Biochemist: The target is a YdhG-like domain-containing protein from Paenibacillaceae, possibly a single domain of it. Its site mixes aromatic and other nonpolar side chains with threonines and basic residues, across strands and loops. How does a helical minibinder cover the greasy parts while satisfying the polar ones?

The target sequence is MAEHNFNQDVTEYIQKIEQEWQVEVCELIRKVIHQSVPDVKEQIKMTTPNYTKNGKVVCTFFAAKTWVTLTIFNAGNLEIPESLHNVSDYPDRMQLKIKKGQALDEYALAKFMELAAKSI

The 71-residue starting binder is SEEKRRILRELLPVARRTIARLAAEGYGRYFDERFLRRVLRFIVQLVEHFDTYDREDMVSQAERFIEKLVQ

Folding the sequences together gives this model.
Amino acid sequence: MAEHNFNQDVTEYIQKIEQEWQVEVCELIRKVIHQSVPDVKEQIKMTTPNYTKNGKVVCTFFAAKTWVTLTIFNAGNLEIPESLHNVSDYPDRMQLKIKKGQALDEYALAKFMELAAKSI
Amino acid sequence: SEEKRRILRELLPVARRTIARLAAEGYGRYFDERFLRRVLRFIVQLVEHFDTYDREDMVSQAERFIEKLVQ
Repeated sequence: MAEHNFNQDVTEYIQKIEQEWQVEVCELIRKVIHQSVPDVKEQIKMTTPNYTKNGKVVCTFFAAKTWVTLTIFNAGNLEIPESLHNVSDYPDRMQLKIKKGQALDEYALAKFMELAAKSI
Repeated sequence: SEEKRRILRELLPVARRTIARLAAEGYGRYFDERFLRRVLRFIVQLVEHFDTYDREDMVSQAERFIEKLVQ
């Protein structure tokens, strides 16, 4: 676990989430981000967890009422695995809306995020 | 741009409804010119970064920001 890269404001964001399943999803997403992009910087921007590398946004996530949104940028030249159910209308990013009970393919997500951040 | 103006038109009613709800909850003493300017500034900033966030999430981002101003 990359504890020295954890931002306290993001920890508090996750702790304030009322629905336990969303806490679990957000903690999983946070783990995958730090494993996939070990030099990522973590902060809150516009009320949401925000992740940058070399001054560019890598991803954001948001605990909505009935899902958790994860958006990964710099993805325009990447093949999206079938197990990641992209909902973005924009060709340069991948976006997930993870609902209660929905399985998240951690391995596919980690590899996708690593590839998206590779050239940053 | 046309998309930014459309998003702005979508978010302003969200701010109005949130402020009305907070007024009904007794937070009306916070609604001075400075408060309104901070709300509008945040909405504009959110619109300027519209391509970073999910469109439906922006509604909640605006609501949560306004709620924090009265905490």

Structural biologist: We can compare substitutions, each made on the best design so far. All structures and effects here are computed, not measured, with each effect resting on a prediction model's score for the interface.

Biochemist: Take Q61M, in the binder's helix 3. The glutamine hydrogen-bonds to the backbone of target M46 and lies against target T48 and F62.

Structural biologist: This is expected to enhance affinity, and it is carried forward. Methionine gives up the hydrogen bond and the T48 contact but nestles against target M46 and F62. A flexible, nonpolar chain probably suits those neighbors better than an amide. Nearby, binder H49 reaches target M46 and binder D57 gains a hydrogen bond to target W67.

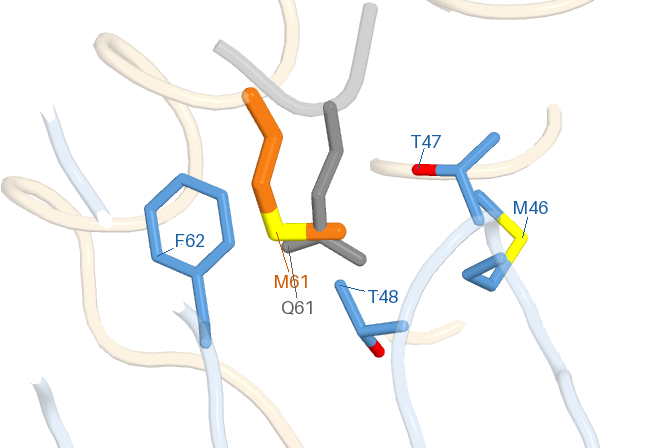
Q61M beside target M46, T47, T48 and F62, with the old side chain gray, the new one orange and target residues blue. These views use one predicted model apiece and draw its polar contacts as dashes; the discussion ignores those that don't recur across predictions.

Biochemist: What about F42A in helix 2, where the binder's ring rests on target M46 and T47?

Structural biologist: It is predicted to be severely damaging. Alanine keeps no steady contact with the target, presumably because a methyl group cannot span the distance to that loop.

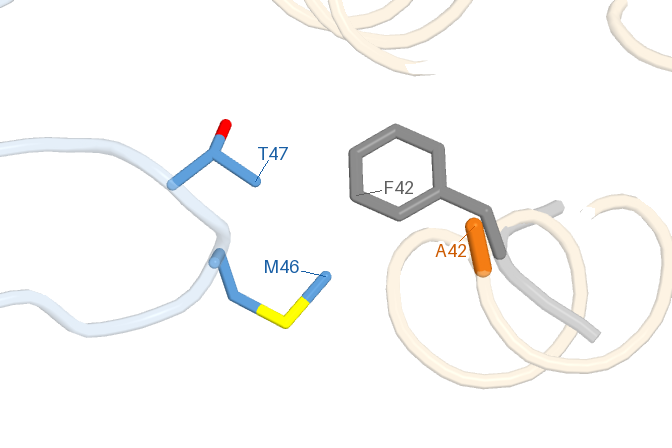
F42A with target M46 and T47.

Biochemist: Binder E25, in helix 1, has no consistent partner on the target. What does E25S do?

Structural biologist: The predicted effect is neutral, so the glutamate stays. Serine makes no consistent contact either, as fits a position away from the interface.

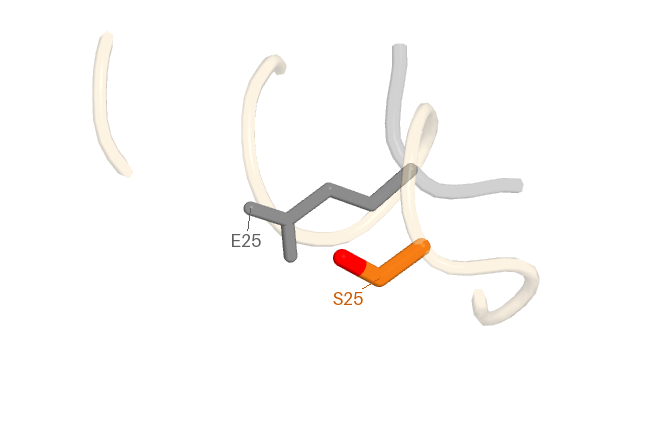
E25S, with no target residue near enough to be drawn.

Biochemist: And H49N? That helix 2 histidine leans on target M46.

Structural biologist: It is predicted to be tolerated, with no real gain, and is not adopted. Asparagine only grazes M46, which suggests that the histidine's contact contributes little.

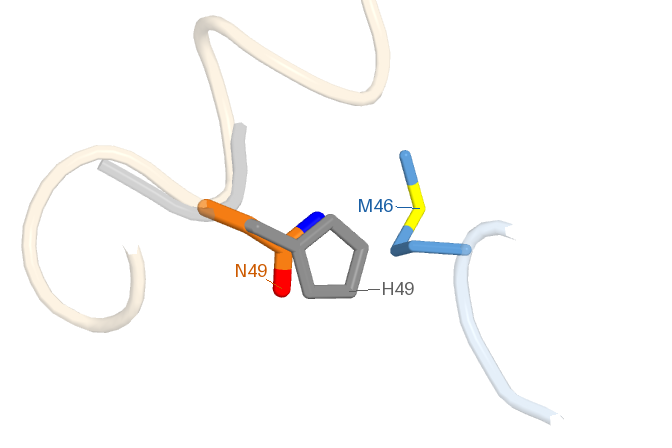
H49N next to target M46.

Biochemist: In the loop between helices 2 and 3, binder D54 forms a salt bridge with target K97. How does D54S fare?

Structural biologist: It is far inferior by the score. Serine hydrogen-bonds to target Q95, but the salt bridge is gone, and binder D57 also loses its links to target W67 and K97. A neutral hydroxyl apparently cannot replace a carboxylate in this network.

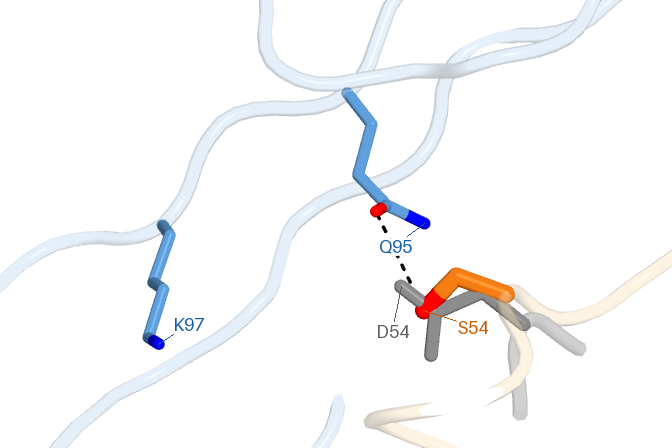
D54S with target Q95 and K97.

Biochemist: Binder E56, in helix 3, also pairs with target K97, while lying along target W67. What happens with E56L?

Structural biologist: Expect a sharp drop in predicted affinity. Leucine preserves the contact with W67 but cannot form the salt bridge, so nonpolar contact alone seems insufficient here.

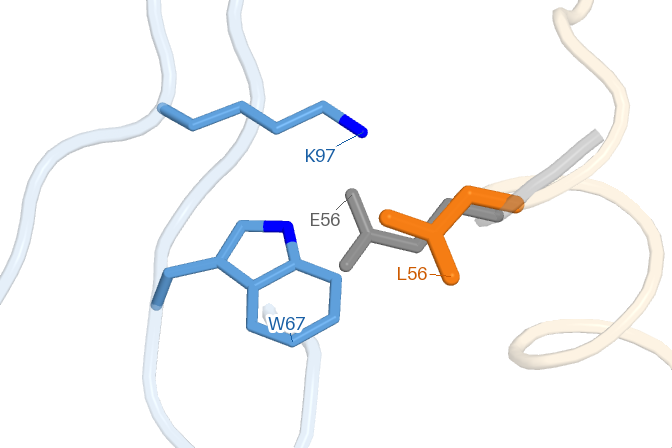
E56L with target W67 and K97.

Biochemist: Farther along helix 3, binder E67 has a salt bridge to target K65. What about E67W?

Structural biologist: The predicted effect is negative. The new tryptophan finds no stable partner, and the bridge from binder D57 to target K97 also disappears. The likely cost is lost charge pairing, with no burial of the ring to compensate.

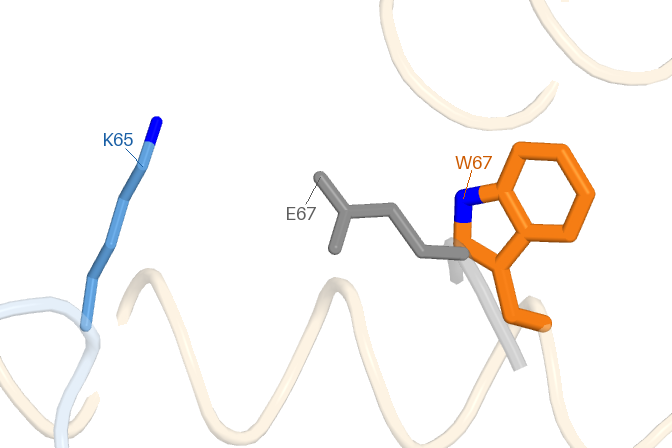
E67W near target K65.

Biochemist: Consider S60A, also in helix 3. The binder's serine sits against target F62 and W67.

Structural biologist: That is predicted to be advantageous, and it joins Q61M in the best design so far. Alanine touches the same two rings, so the list of contacts does not explain the gain. Plausibly, it avoids burying a hydroxyl against aromatic surfaces, and it also favors a helix more than serine does.

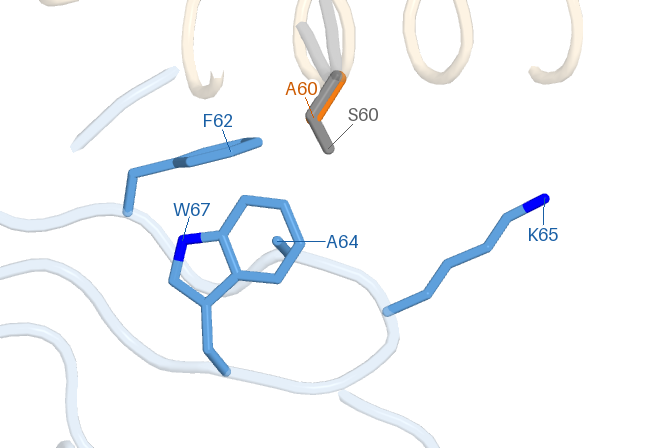
S60A among target F62, A64, K65 and W67.

Biochemist: In helix 2, binder L46 contacts target M46. What does its isomer do, in L46I?

Structural biologist: It is expected to reduce affinity. Isoleucine still meets target M46, and binder F65 even gains a contact with target T47, so the contacts offer no clear reason. Branching next to the backbone may fit this helix less comfortably.

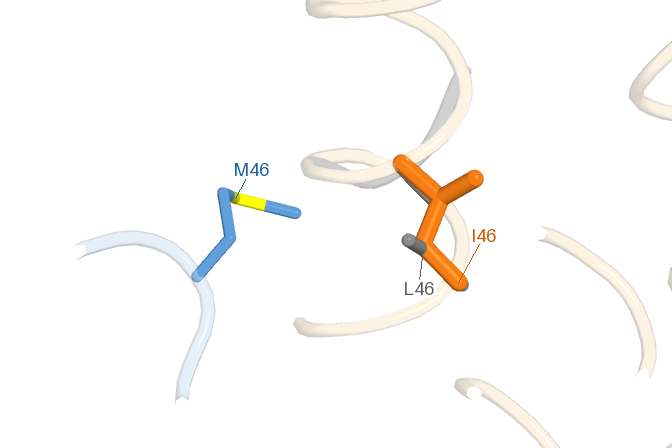
L46I beside target M46.

Biochemist: How about A60L, replacing the binder alanine that now faces target F62 and W67?

Structural biologist: The design is inferior by the score, and alanine stays. Leucine keeps F62 and reaches target A64 and K65, but loses W67. Binder D57 also loses its close packing with target T69 and its bridge to target K97. I infer that the extra bulk displaces the helix, and that this spot suits something small as well as nonpolar.

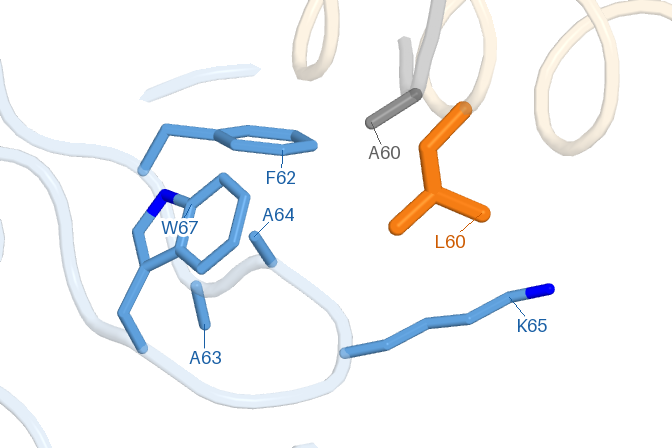
A60L among target F62, A63, A64, K65 and W67.

Biochemist: Binder D57, in helix 3, touches target F62 and T69, hydrogen-bonds to target W67 and T69, and pairs with target K97. What comes of D57A?

Structural biologist: The predicted effect is strongly negative. Alanine manages only a faint contact with F62, and binder D54 loses its own bridge to K97. The two aspartates seem to support one another, since replacing either disrupts the other's salt bridge.

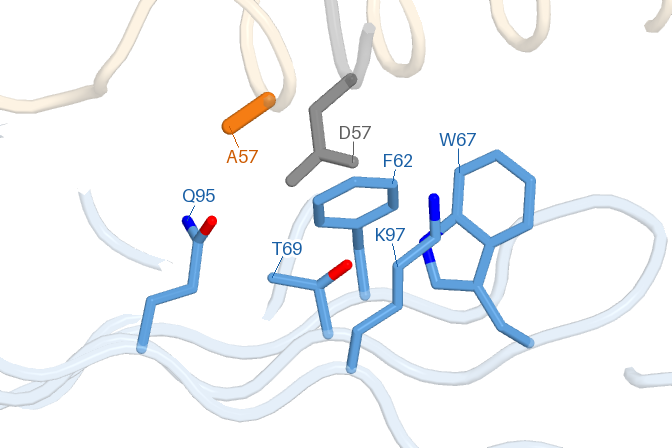
D57A with target F62, W67, T69, Q95 and K97.

Biochemist: Binder Y53, in the loop, lies against target M46. What is the outcome for Y53W?

Structural biologist: It is predicted to be highly damaging. Tryptophan contacts target T48 and T60 instead, and binder M61 also loses hold of target M46. The larger ring probably cannot occupy the tyrosine's place and upsets the packing around that target methionine.

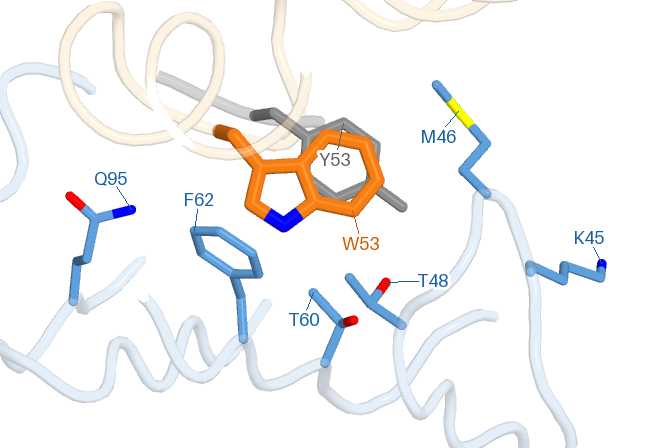
Y53W with target K45, M46, T48, T60, F62 and Q95.

Biochemist: Return to binder E56, with its contact to target W67 and bridge to target K97. What about E56N?

Structural biologist: That is expected to reduce affinity greatly. Asparagine merely brushes target D89 and K97. Binder T52 loses target F73, and binder D57 loses its bridge to K97. Polarity alone apparently cannot stand in for glutamate's charge and reach.

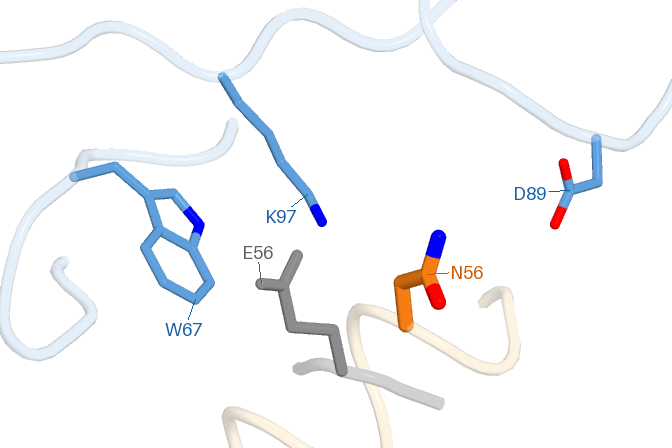
E56N with target W67, D89 and K97.

Biochemist: In the best design so far, binder R64 in helix 3 hydrogen-bonds to the backbone of target A63. How does R64Q compare?

Structural biologist: It is superior by the score and is kept, alongside Q61M and S60A. Glutamine fits against target F62, A64 and K65, and hydrogen-bonds to the backbone at both A63 and K65. Its amide can donate and accept hydrogen bonds, which likely suits an exposed loop backbone. Removing a positive charge near target K65 may help too.

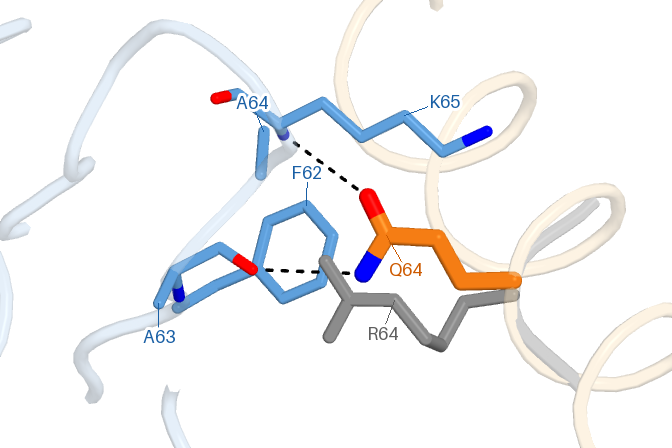
R64Q with target F62, A63, A64 and K65.

Biochemist: And D57F? The binder's aspartate is still engaged with target F62, W67, T69 and K97.

Structural biologist: The design is far inferior by the score. The prediction cannot place this binder with confidence, so there are no new contacts to describe. As with alanine, the carboxylate's bonds are impossible, and a bulky ring may also crowd the site.

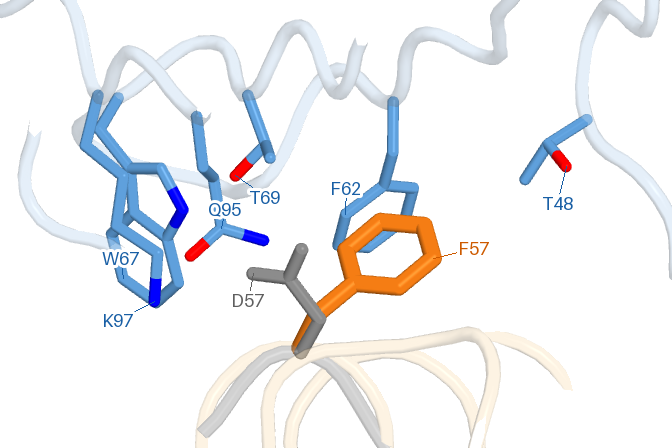
D57F laid onto the earlier design's pose, with target T48, F62, W67, T69, Q95 and K97.

Biochemist: What does F42V do to the binder position that covers target M46 and T47?

Structural biologist: The predicted effect is negative. Valine, like alanine, holds no lasting contact with the target. Being nonpolar does not appear to be enough without phenylalanine's length and broad face.

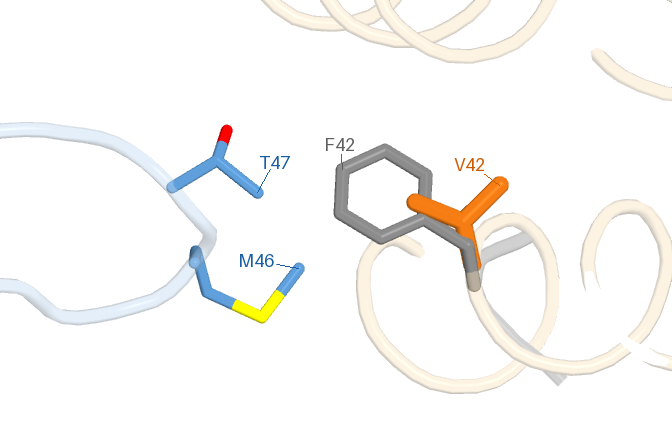
F42V with target M46 and T47.

Biochemist: Suppose E56Y puts a ring where the binder's glutamate meets target W67 and K97.

Structural biologist: That is predicted to be damaging. Tyrosine makes only glancing contact with either, although binder D54 gains a hydrogen bond to target Q95. All three replacements lack the negative charge, making the lost salt bridge the simplest shared explanation.

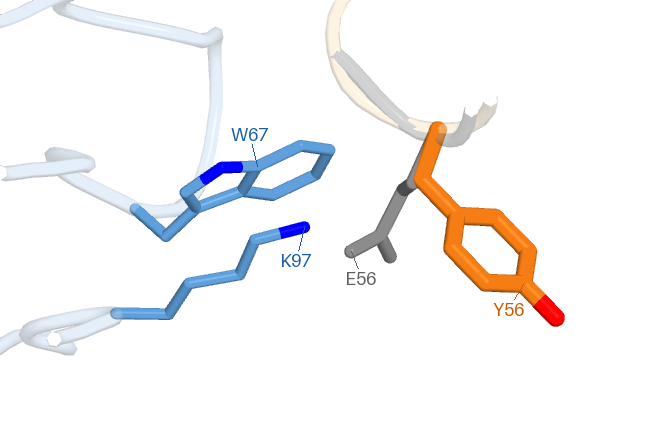
E56Y with target W67 and K97.

Biochemist: Binder H49 still leans on target M46. What about H49W?

Structural biologist: Predicted affinity is essentially unchanged, and histidine stays. Tryptophan touches target K45 and M46, while binder Y53 gains hydrogen bonds to target T48 and the backbone of K45. The extra contacts bring no evident benefit, so, taken with asparagine, this position looks permissive.

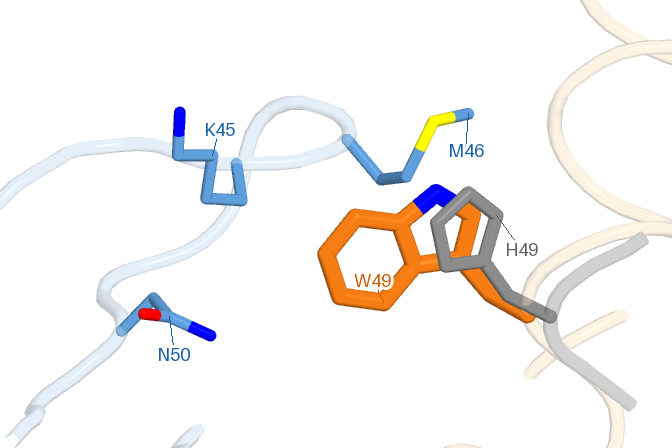
H49W with target K45, M46 and N50.

Biochemist: Which design comes out best overall?

Structural biologist: The one carrying Q61M/S60A/R64Q. It is far superior to the start by the score, and its interface is predicted with confidence, though real binding is unknown.

Its sequence is SEEKRRILRELLPVARRTIARLAAEGYGRYFDERFLRRVLRFIVQLVEHFDTYDREDMVAMAEQFIEKLVQ

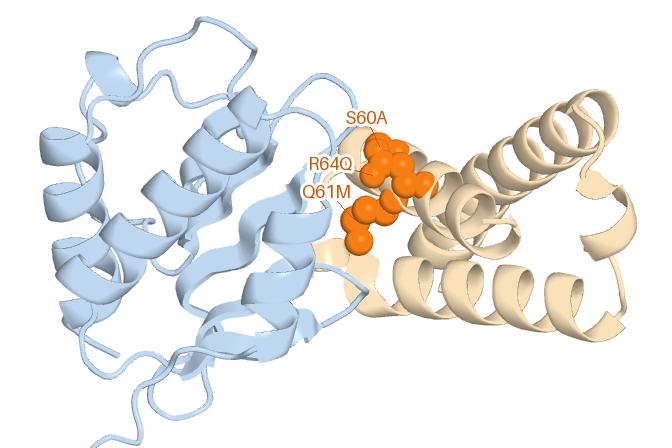
The final complex, with the target pale blue, the binder pale orange and side chains that differ from the start as orange spheres.

Biochemist: So what does this target want from a binder?

Structural biologist: The predictions favor a closely fitted nonpolar patch beside an acidic cluster. Around target M46, they favor the binder's F42, L46, Y53 and M61, with that methionine also reaching target F62. Against target F62 and W67, binder position 60 does best small and nonpolar, as alanine. At binder position 64, they favor glutamine, a neutral amide that bonds to the target's loop backbone.

For the charged part, they favor binder D54, E56 and D57 around target K97, with D57 also hydrogen-bonding to target W67 and T69, and binder E67 opposite target K65. Binder positions 25 and 49 tolerate the changes tried. The predictions argue against neutralizing those four acids, shrinking binder F42, moving the branch of binder L46, or enlarging binder Y53 or A60.